Mutating a helical minibinder against Lactococcus lactis LL0120

The target is nucleoid-associated protein LL0120 from Lactococcus lactis subsp. lactis: MMNMQSMMKQAQKLQKQMQVSQEEIANTTFVGKSAQDLVTVEFSGDRTLKSLDIKPDVIDPEDPETLQDMVTDAVNDALSQIEKVTEQKLGKFTKGLPF

The starting binder has 76 residues: SRTLRRIRRRARGLLRRIAHRGDRRARAVRRIVRALVRVAEEVAEEVDDDEDDRELADFLLRVILTFIDFLAEHLA

Co-folded model of the target and the binder:
Amino acid sequence: MMNMQSMMKQAQKLQKQMQVSQEEIANTTFVGKSAQDLVTVEFSGDRTLKSLDIKPDVIDPEDPETLQDMVTDAVNDALSQIEKVTEQKLGKFTKGLPF
Amino acid sequence: SRTLRRIRRRARGLLRRIAHRGDRRARAVRRIVRALVRVAEEVAEEVDDDEDDRELADFLLRVILTFIDFLAEHLA
């Protein structure tokens, strides 16, 4: 049996939680790095790449595969962090549902 | 109600979009969306002719719709 007044309070709480989460997503930058910090990327929480920094030491026309691997590692490092935060936020919403 | 129809449409669209995914996050989102639709259906079914109950039900359905859209945009 549902109590609509109690549900109204919980729905208002959910609205606030969504607003807070949207602000956090908009304002958080995720930094991904390769080994030895030779490649650094910055992603937004919505998975937009904001910057890519590559130190000159890894730029070698005779060995492009090392750079490719380090960029891949840095990108995956940032995306993994975003995935963890996304799962944490989803878990909070699951526990806070008014049902 | 019109809001319930929108909820069903948005939920169906989201579920179709992630239907191919087998990851834990997609499974959690599907579970939440299905629960939200069930609650929306119960809210729409249990509303009386009382104007206060209709207003409260409409508020609850709009929050559910907003949350489905939020899930689709940010967490799915």
């Amino acid at each position: 049996m549902m109590n609509m007044q109690s549900m109204m309070k919980q729905a208002q709480k959910l609205q606030k939680q969504m607003q807070v989460s949207q602000e956090e997503i908009a304002n958080t930058t995720f930094v991904g790095k390769s080994a030895q910090d030779l490649v650094t990327v910055e992603f937004s929480g919505d998975r937009t790449l904001k910057s890519l920094d590559i130190k000159p030491d890894v730029i070698d026309p005779e060995d492009p595969e090392t750079l490719q691997d380090m960029v891949t590692d840095a990108v995956n490092d940032a995306l993994s962090q975003i995935e963890k935060v996304t799962e944490q936020k989803l878990g909070k919403f699951t526990k806070g549902l008014p049902f | 109600s019109r809001t319930l129809r929108r909820i069903r449409r948005r939920a169906r669209g989201l579920l179709r979009r992630i239907a191919h995914r087998g990851d834990r996050r997609a499974r959690a989102v599907r579970r939440i969306v299905r629960a939200l639709v069930r609650v929306a259906e119960e809210v729409a079914e249990e509303v009386d002719d009382d104007e206060d109950d209709r207003e409260l039900a409409d508020f609850l359905l709009r929050v559910i719709l907003t949350f489905i859209d939020f899930l689709a945009e940010h967490l799915a």

The site is mostly helical and hydrophobic. Near the target's N-terminus it includes M4, M7, M8, A11, L14 and M18, interspersed with glutamines. Toward the C-terminus it includes L90 and F93, followed by L97 and F99 in a loop, while R47, E83 and E87 supply charges. The binder meets this surface with its second and third helices. All the structures and binding changes here are a computational model's predictions, not observations.

Each variant is made from, and compared with, the best design so far. Mutations always refer to the binder.

The first variant is R25E/F59H/F70A/L75F. On helix 2, R25 forms a salt bridge with target E83. On helix 3, F59 touches target M8, Q12 and Q15, F70 covers target M18, S21, Q22 and F93, and L75 meets target L90 and F93. The combination is predicted to be very damaging, and the binder can no longer be placed reliably. Reversing a charge beside target E83 and removing a well-contacted ring are plausible causes, but their effects cannot be separated.

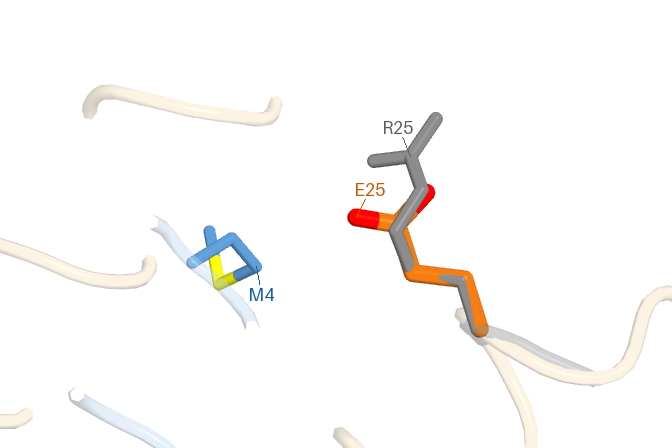
R25E with target M4, the old binder overlaid on the new pose; in close-ups, old side chains are gray, new ones orange and target residues blue. In every panel, a dashed line is a polar contact in that particular model; the description keeps to bonds found in a majority of the models.

L60I changes a helix 3 leucine lying against target M4 and M7. It is expected to help slightly and is carried forward. The isoleucine touches target M7 and M8, and binder V63 reaches target L14, although R24 loses its salt bridge to target E87. Branching nearer the backbone may fit these methionines a little better.

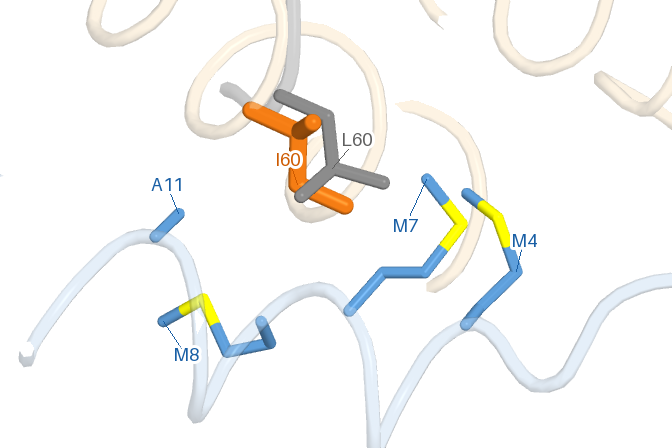
L60I beside target M4, M7, M8 and A11.

Next is L75F alone, at the end of helix 3, where leucine contacts target L90 and F93. This variant is predicted to bind more weakly and is dropped. The ring adds target T86 and K89, but binder V29 and I32 both lose target L90. In this setting, the extra bulk may come at the expense of helix 2 packing.

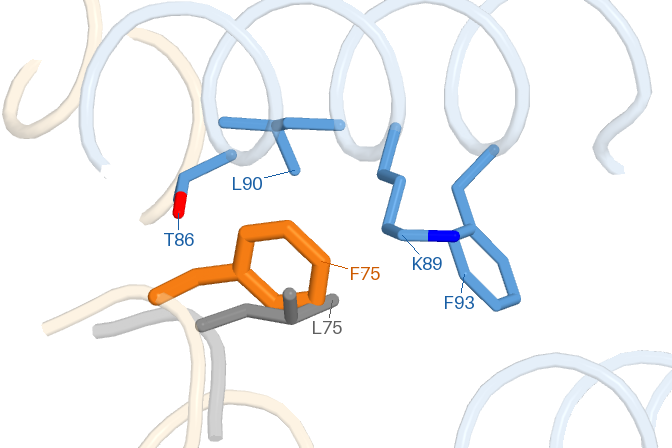
L75F with target T86, K89, L90 and F93.

L56I/F59Q/V63I/L71A runs along helix 3. L56 touches target M4 and M8, F59 spans target M8, A11, Q12 and Q15, V63 meets target A11 and L14, and L71 only grazes target L90. The set is expected to hurt badly. The binder shifts, Q59 retains only target M8, and contacts elsewhere with target M18, L90 and F99 are lost. Reshaping so much of one helix may upset its alignment, though no single mutation can be blamed.

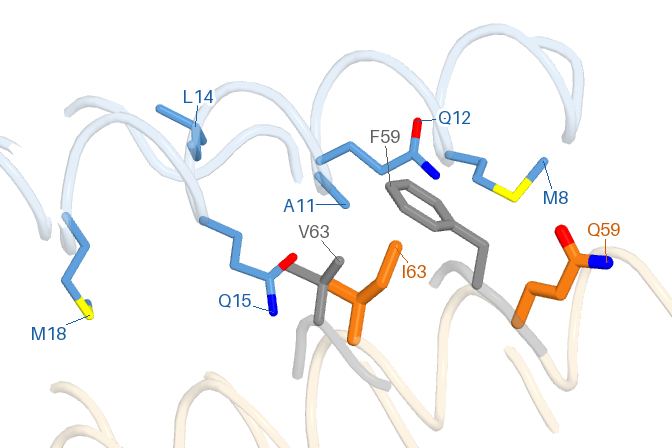
V63I and F59Q near target M8, A11, Q12, L14, Q15 and M18.

On helix 2, I32L alters a residue resting against target L90 and L97. It is predicted to be tolerated, without a gain, so I32 stays. Leucine keeps target L97, while binder R25 picks up target L90, which looks like an even trade.

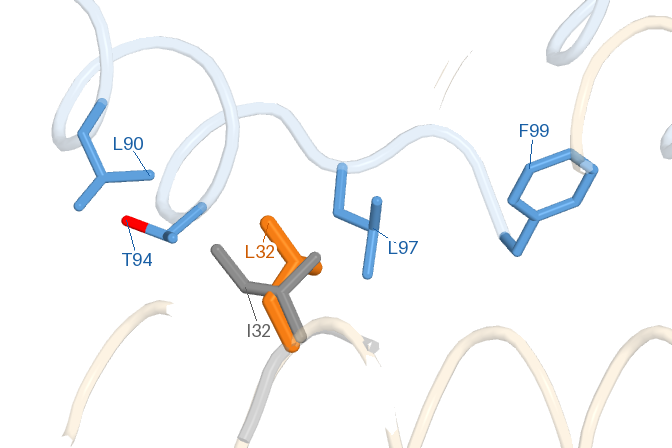
I32L among target L90, T94, L97 and F99.

I32L/F59L/V63Q/F67Q combines that swap with changes to F59 and V63, which cover the target between M8 and Q15, and F67, which links target L14 and M18 with F93 and L97. Predicted binding is about the same, and the set is not kept. L32 now meets target F93 and T94, while Q67 retains target L14 and M18 and hydrogen-bonds to the backbone of target A11. These contacts may compensate for the lost rings.

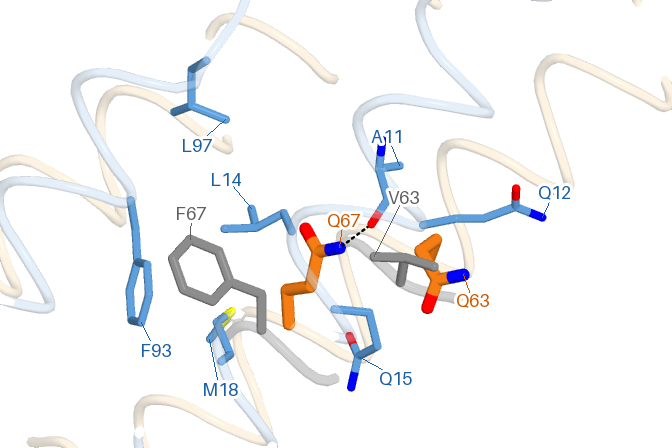
F67Q and V63Q with target A11, L14, Q15, M18 and F93.

E42L/E46I replaces two helix 2 glutamates that both touch target M2. The variant is predicted to bind far more weakly, with no dependable bound arrangement to inspect. Hydrophobic residues might seem natural beside a methionine, but these charges may help define which face of the helix stays toward water.

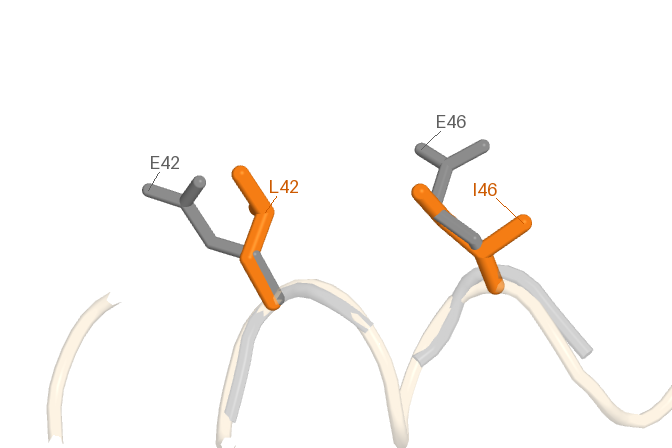
E46I and E42L, the old binder overlaid on the new pose, with no target residue close enough to draw.

R25T removes an arginine that pairs with target E83 and touches T86, but also sits near the target's positive R47. No real change in binding is expected, and R25 stays. Threonine contacts target L90 instead. Losing an attraction and a repulsion together may roughly cancel.

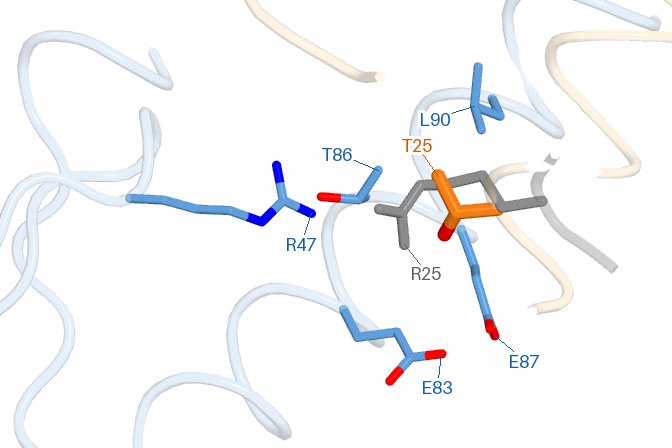
R25T with target R47, E83, T86, E87 and L90.

V39F/L75F enlarges a residue on each binding helix: V39 touches only target F99, and L75 touches target L90 and F93. The pair is predicted to be slightly advantageous, giving a new best design so far. F39 keeps target F99 and extends to M2, M7, Q10 and L14, joining the target's two ends. F75 adds target I25, T86 and K89. Since L75F alone is unfavorable, the benefit probably comes from V39F, directly or by changing how F75 fits.

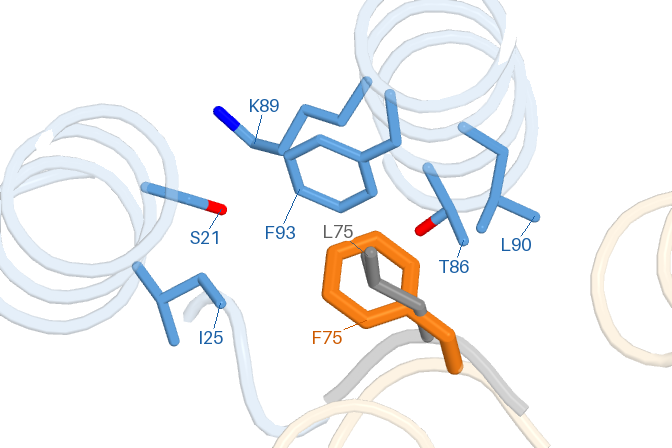
L75F surrounded by target S21, I25, T86, K89, L90 and F93.

F39W puts a larger ring where phenylalanine meets target M2, M7, Q10, L14 and F99. The mutation is predicted to be tolerated but no better, so F39 remains. Tryptophan touches target Q10, A11, P98 and F99, apparently spanning the same two segments in a different way.

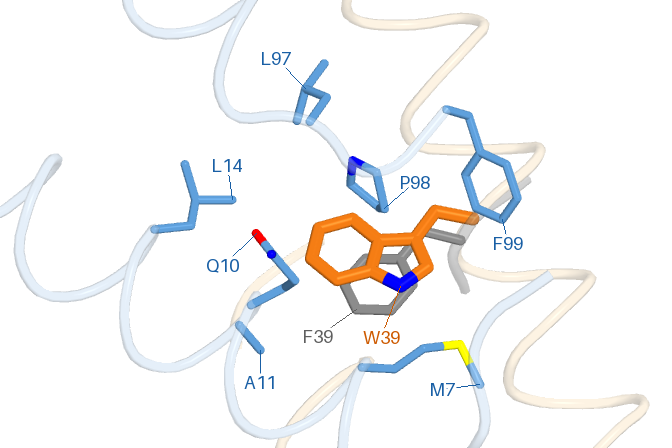
F39W with target M7, Q10, A11, L14, P98 and F99.

F39R puts a charged side chain into that same cluster around target M7, L14 and F99. This is expected to hurt a great deal. Arginine touches target M7 and hydrogen-bonds to the backbone of target P98, but gives up the ring's other contacts. That bond probably cannot repay the cost of placing a charge among nonpolar groups.

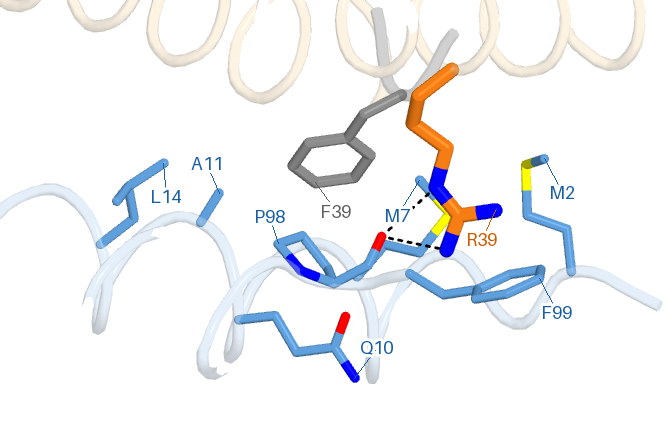
F39R with target M2, M7, Q10, L14, P98 and F99.

T66R/F67M changes neighbors on helix 3. Both touch target M18, and F67 also reaches target L14 and F93. The pair is predicted to bind more weakly and is set aside. R66 hydrogen-bonds to target Q15, but M67 and binder L36 both lack the former contact with target L14. The thinner hydrophobic packing may outweigh the polar gain.

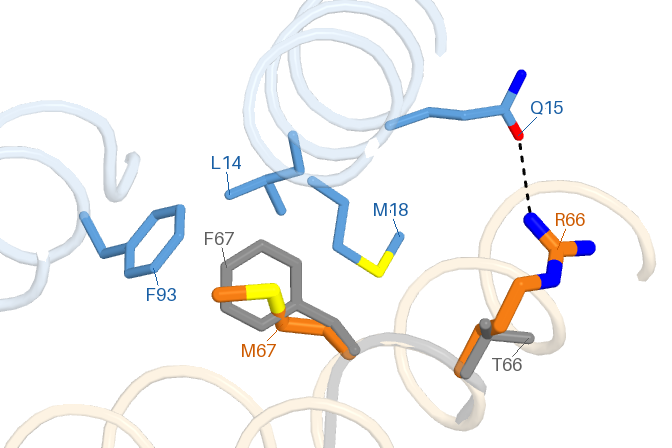
F67M and T66R beside target L14, Q15, M18 and F93.

I32L returns with F39 and F75 present, the isoleucine now contacting target L90, F93 and L97. It is predicted to bind slightly more tightly and is kept. Leucine settles against target F93 and T94, while binder R38 hydrogen-bonds to the backbone of target F99 and binder H74 to target D46. Its earlier neutral result suggests that the value of this swap depends on the surrounding packing.

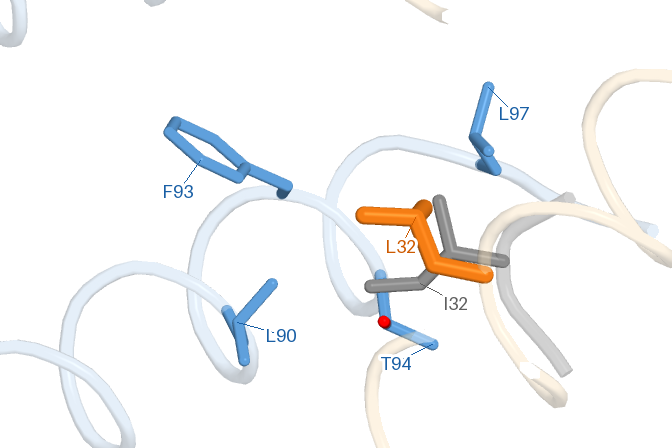
I32L with target L90, F93, T94 and L97.

E42V shortens a glutamate that now lies against target M7 and F99. It is expected neither to help nor to hurt, and E42 stays. Valine keeps only target F99, and the hydrogen bonds from binder R38 and H74 disappear. Neither those bonds nor the charge at position 42 seems essential.

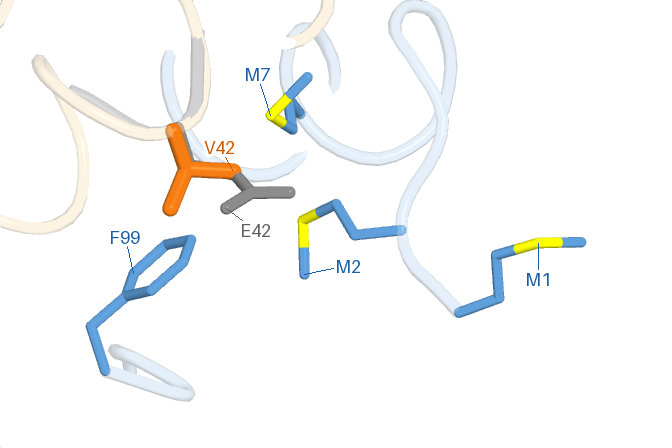
E42V near target M1, M2, M7 and F99.

F59Q replaces a ring whose only partner at this stage is target M8. Predicted binding hardly moves, and the mutation is not adopted here. Glutamine just brushes that methionine, suggesting that the ring contributes little in this design.

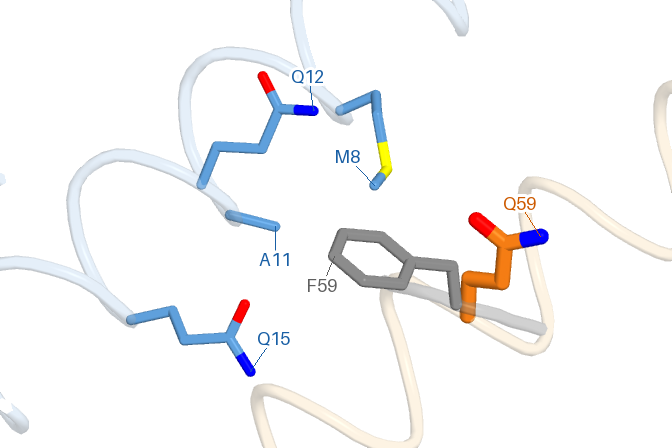
F59Q with target M8, A11, Q12 and Q15.

T66M/F67Y revisits the pair over target M18, where F67 also touches target L14 and F93. The change is predicted to be damaging. M66 stays on target M18, while Y67 hydrogen-bonds to target Q17 and leaves F93. Binder R25 also loses packing against target E83 and T86. Accommodating the hydroxyl may redirect the ring, although T66M could share the blame.

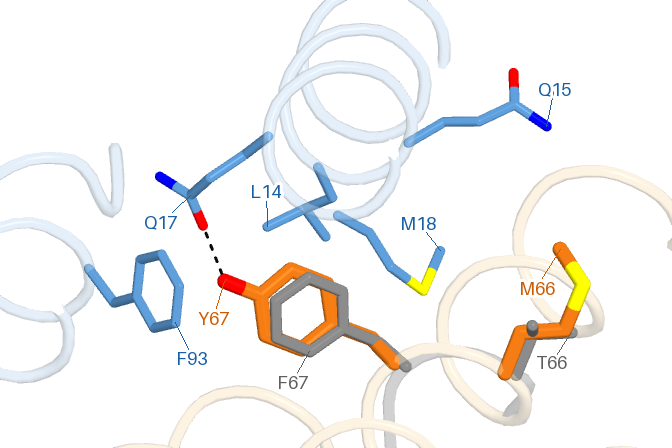
F67Y and T66M with target L14, Q15, Q17, M18 and F93.

R24Y/D53F/F59W/I60F places bulky aromatics on both helices. R24 forms a salt bridge with target E87, D53 is at the edge of contact with target M4, F59 meets target M8, and I60 sits among target M7, M8 and A11. The variant is predicted to bind far more weakly, and its position on the target becomes uncertain. Crowding at position 60 is one possibility, but there are no reliable contacts to explain the result.

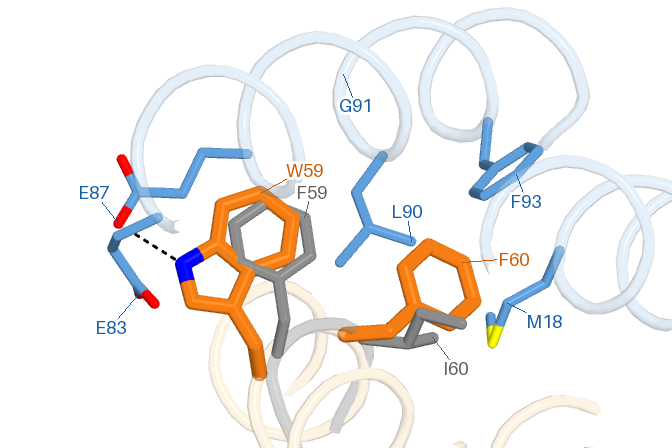
I60F and F59W, the old binder overlaid on the new pose, with target M18, E83, E87, L90, G91 and F93.

F59Q/V63I/T66R/F67M combines earlier helix 3 mutations. F59 touches target M8, V63 meets target A11 and Q15, T66 lies on target M18, and F67 contacts target L14, M18 and F93. Together they are expected to help slightly, and all are kept. I63 adds target M8, and M67 lies along target A11, L14, Q15 and M18. Q59 stays on target M8, while R66 only skims target Q15. Unlike in the earlier T66R/F67M variant, methionine holds target L14, so its fit may depend on neighbors such as I63 or L32.

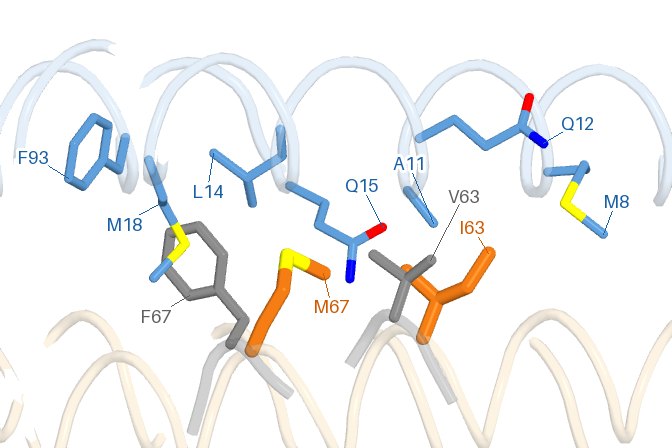
F67M and V63I with target M8, A11, L14, Q15, M18 and F93.

F39T shrinks the ring that now touches target M7, Q10, A11 and L97. It is predicted to be tolerated, with no advantage, so F39 stays. Threonine contacts target L97 and P98, and binder L71 gains target M18. The contacts do not explain why losing the ring costs so little.

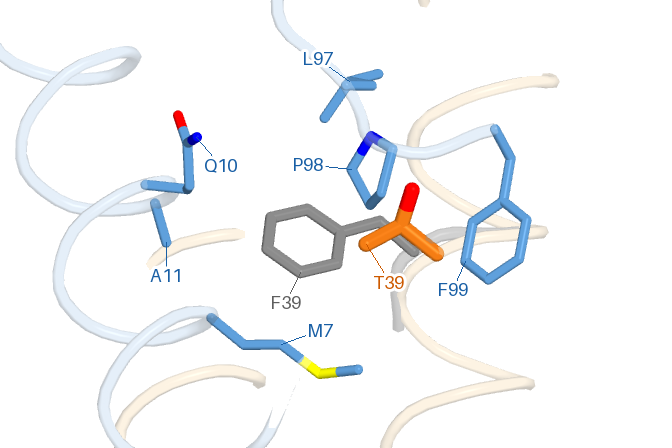
F39T with target M7, Q10, A11, L97, P98 and F99.

The best design overall carries I32L/V39F/F59Q/I60 in place of L60/V63I/T66R/F67M/L75F. Each accepted step is slight, yet together they are predicted to make it bind far more tightly than the start, with a confidently modelled interface.

Its sequence is: SRTLRRIRRRARGLLRRIAHRGDRRARAVRRLVRALVRFAEEVAEEVDDDEDDRELADQILRIILRMIDFLAEHFA

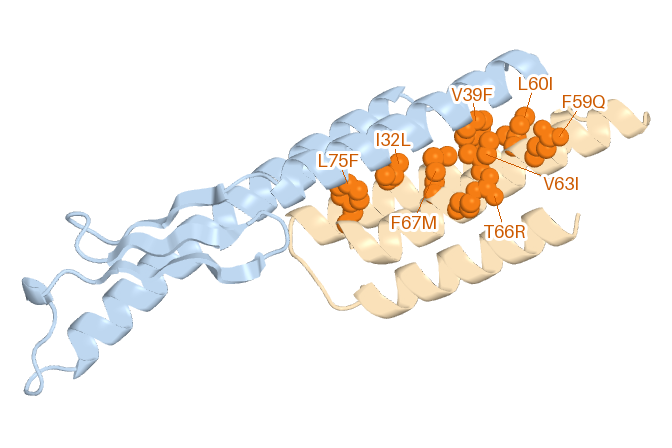
The final complex, with the target pale blue, the binder pale orange and side chains that differ from the start shown as orange spheres.

For this target, the predictions favor a hydrophobic face that covers both terminal regions. On helix 3, binder L56, I60, I63 and M67 provide aliphatic or flexible side chains for the target's methionine-rich stretch from M4 to M18, and F70 continues the cover to target Q22. Binder A28, V29, L32, L36 and F75 cover the patch around target L90, F93 and L97. Phenylalanine or tryptophan at position 39 can link the two regions, although threonine is tolerated in the final design. At the edge, binder R24 and R25 complement target E87 and E83, while positions 42 and 59 accept either polar or nonpolar residues.

The predictions argue against arginine at 39, making 42 and 46 hydrophobic together, adding several bulky aromatics at once, and the set that reverses the charge at 25 while removing the ring at 70. A new hydrogen bond is often insufficient when hydrophobic packing is lost with it. Side chains at 32, 67 and 75 are best chosen together with their neighbors, because the same mutation fares differently as the rest of the interface changes.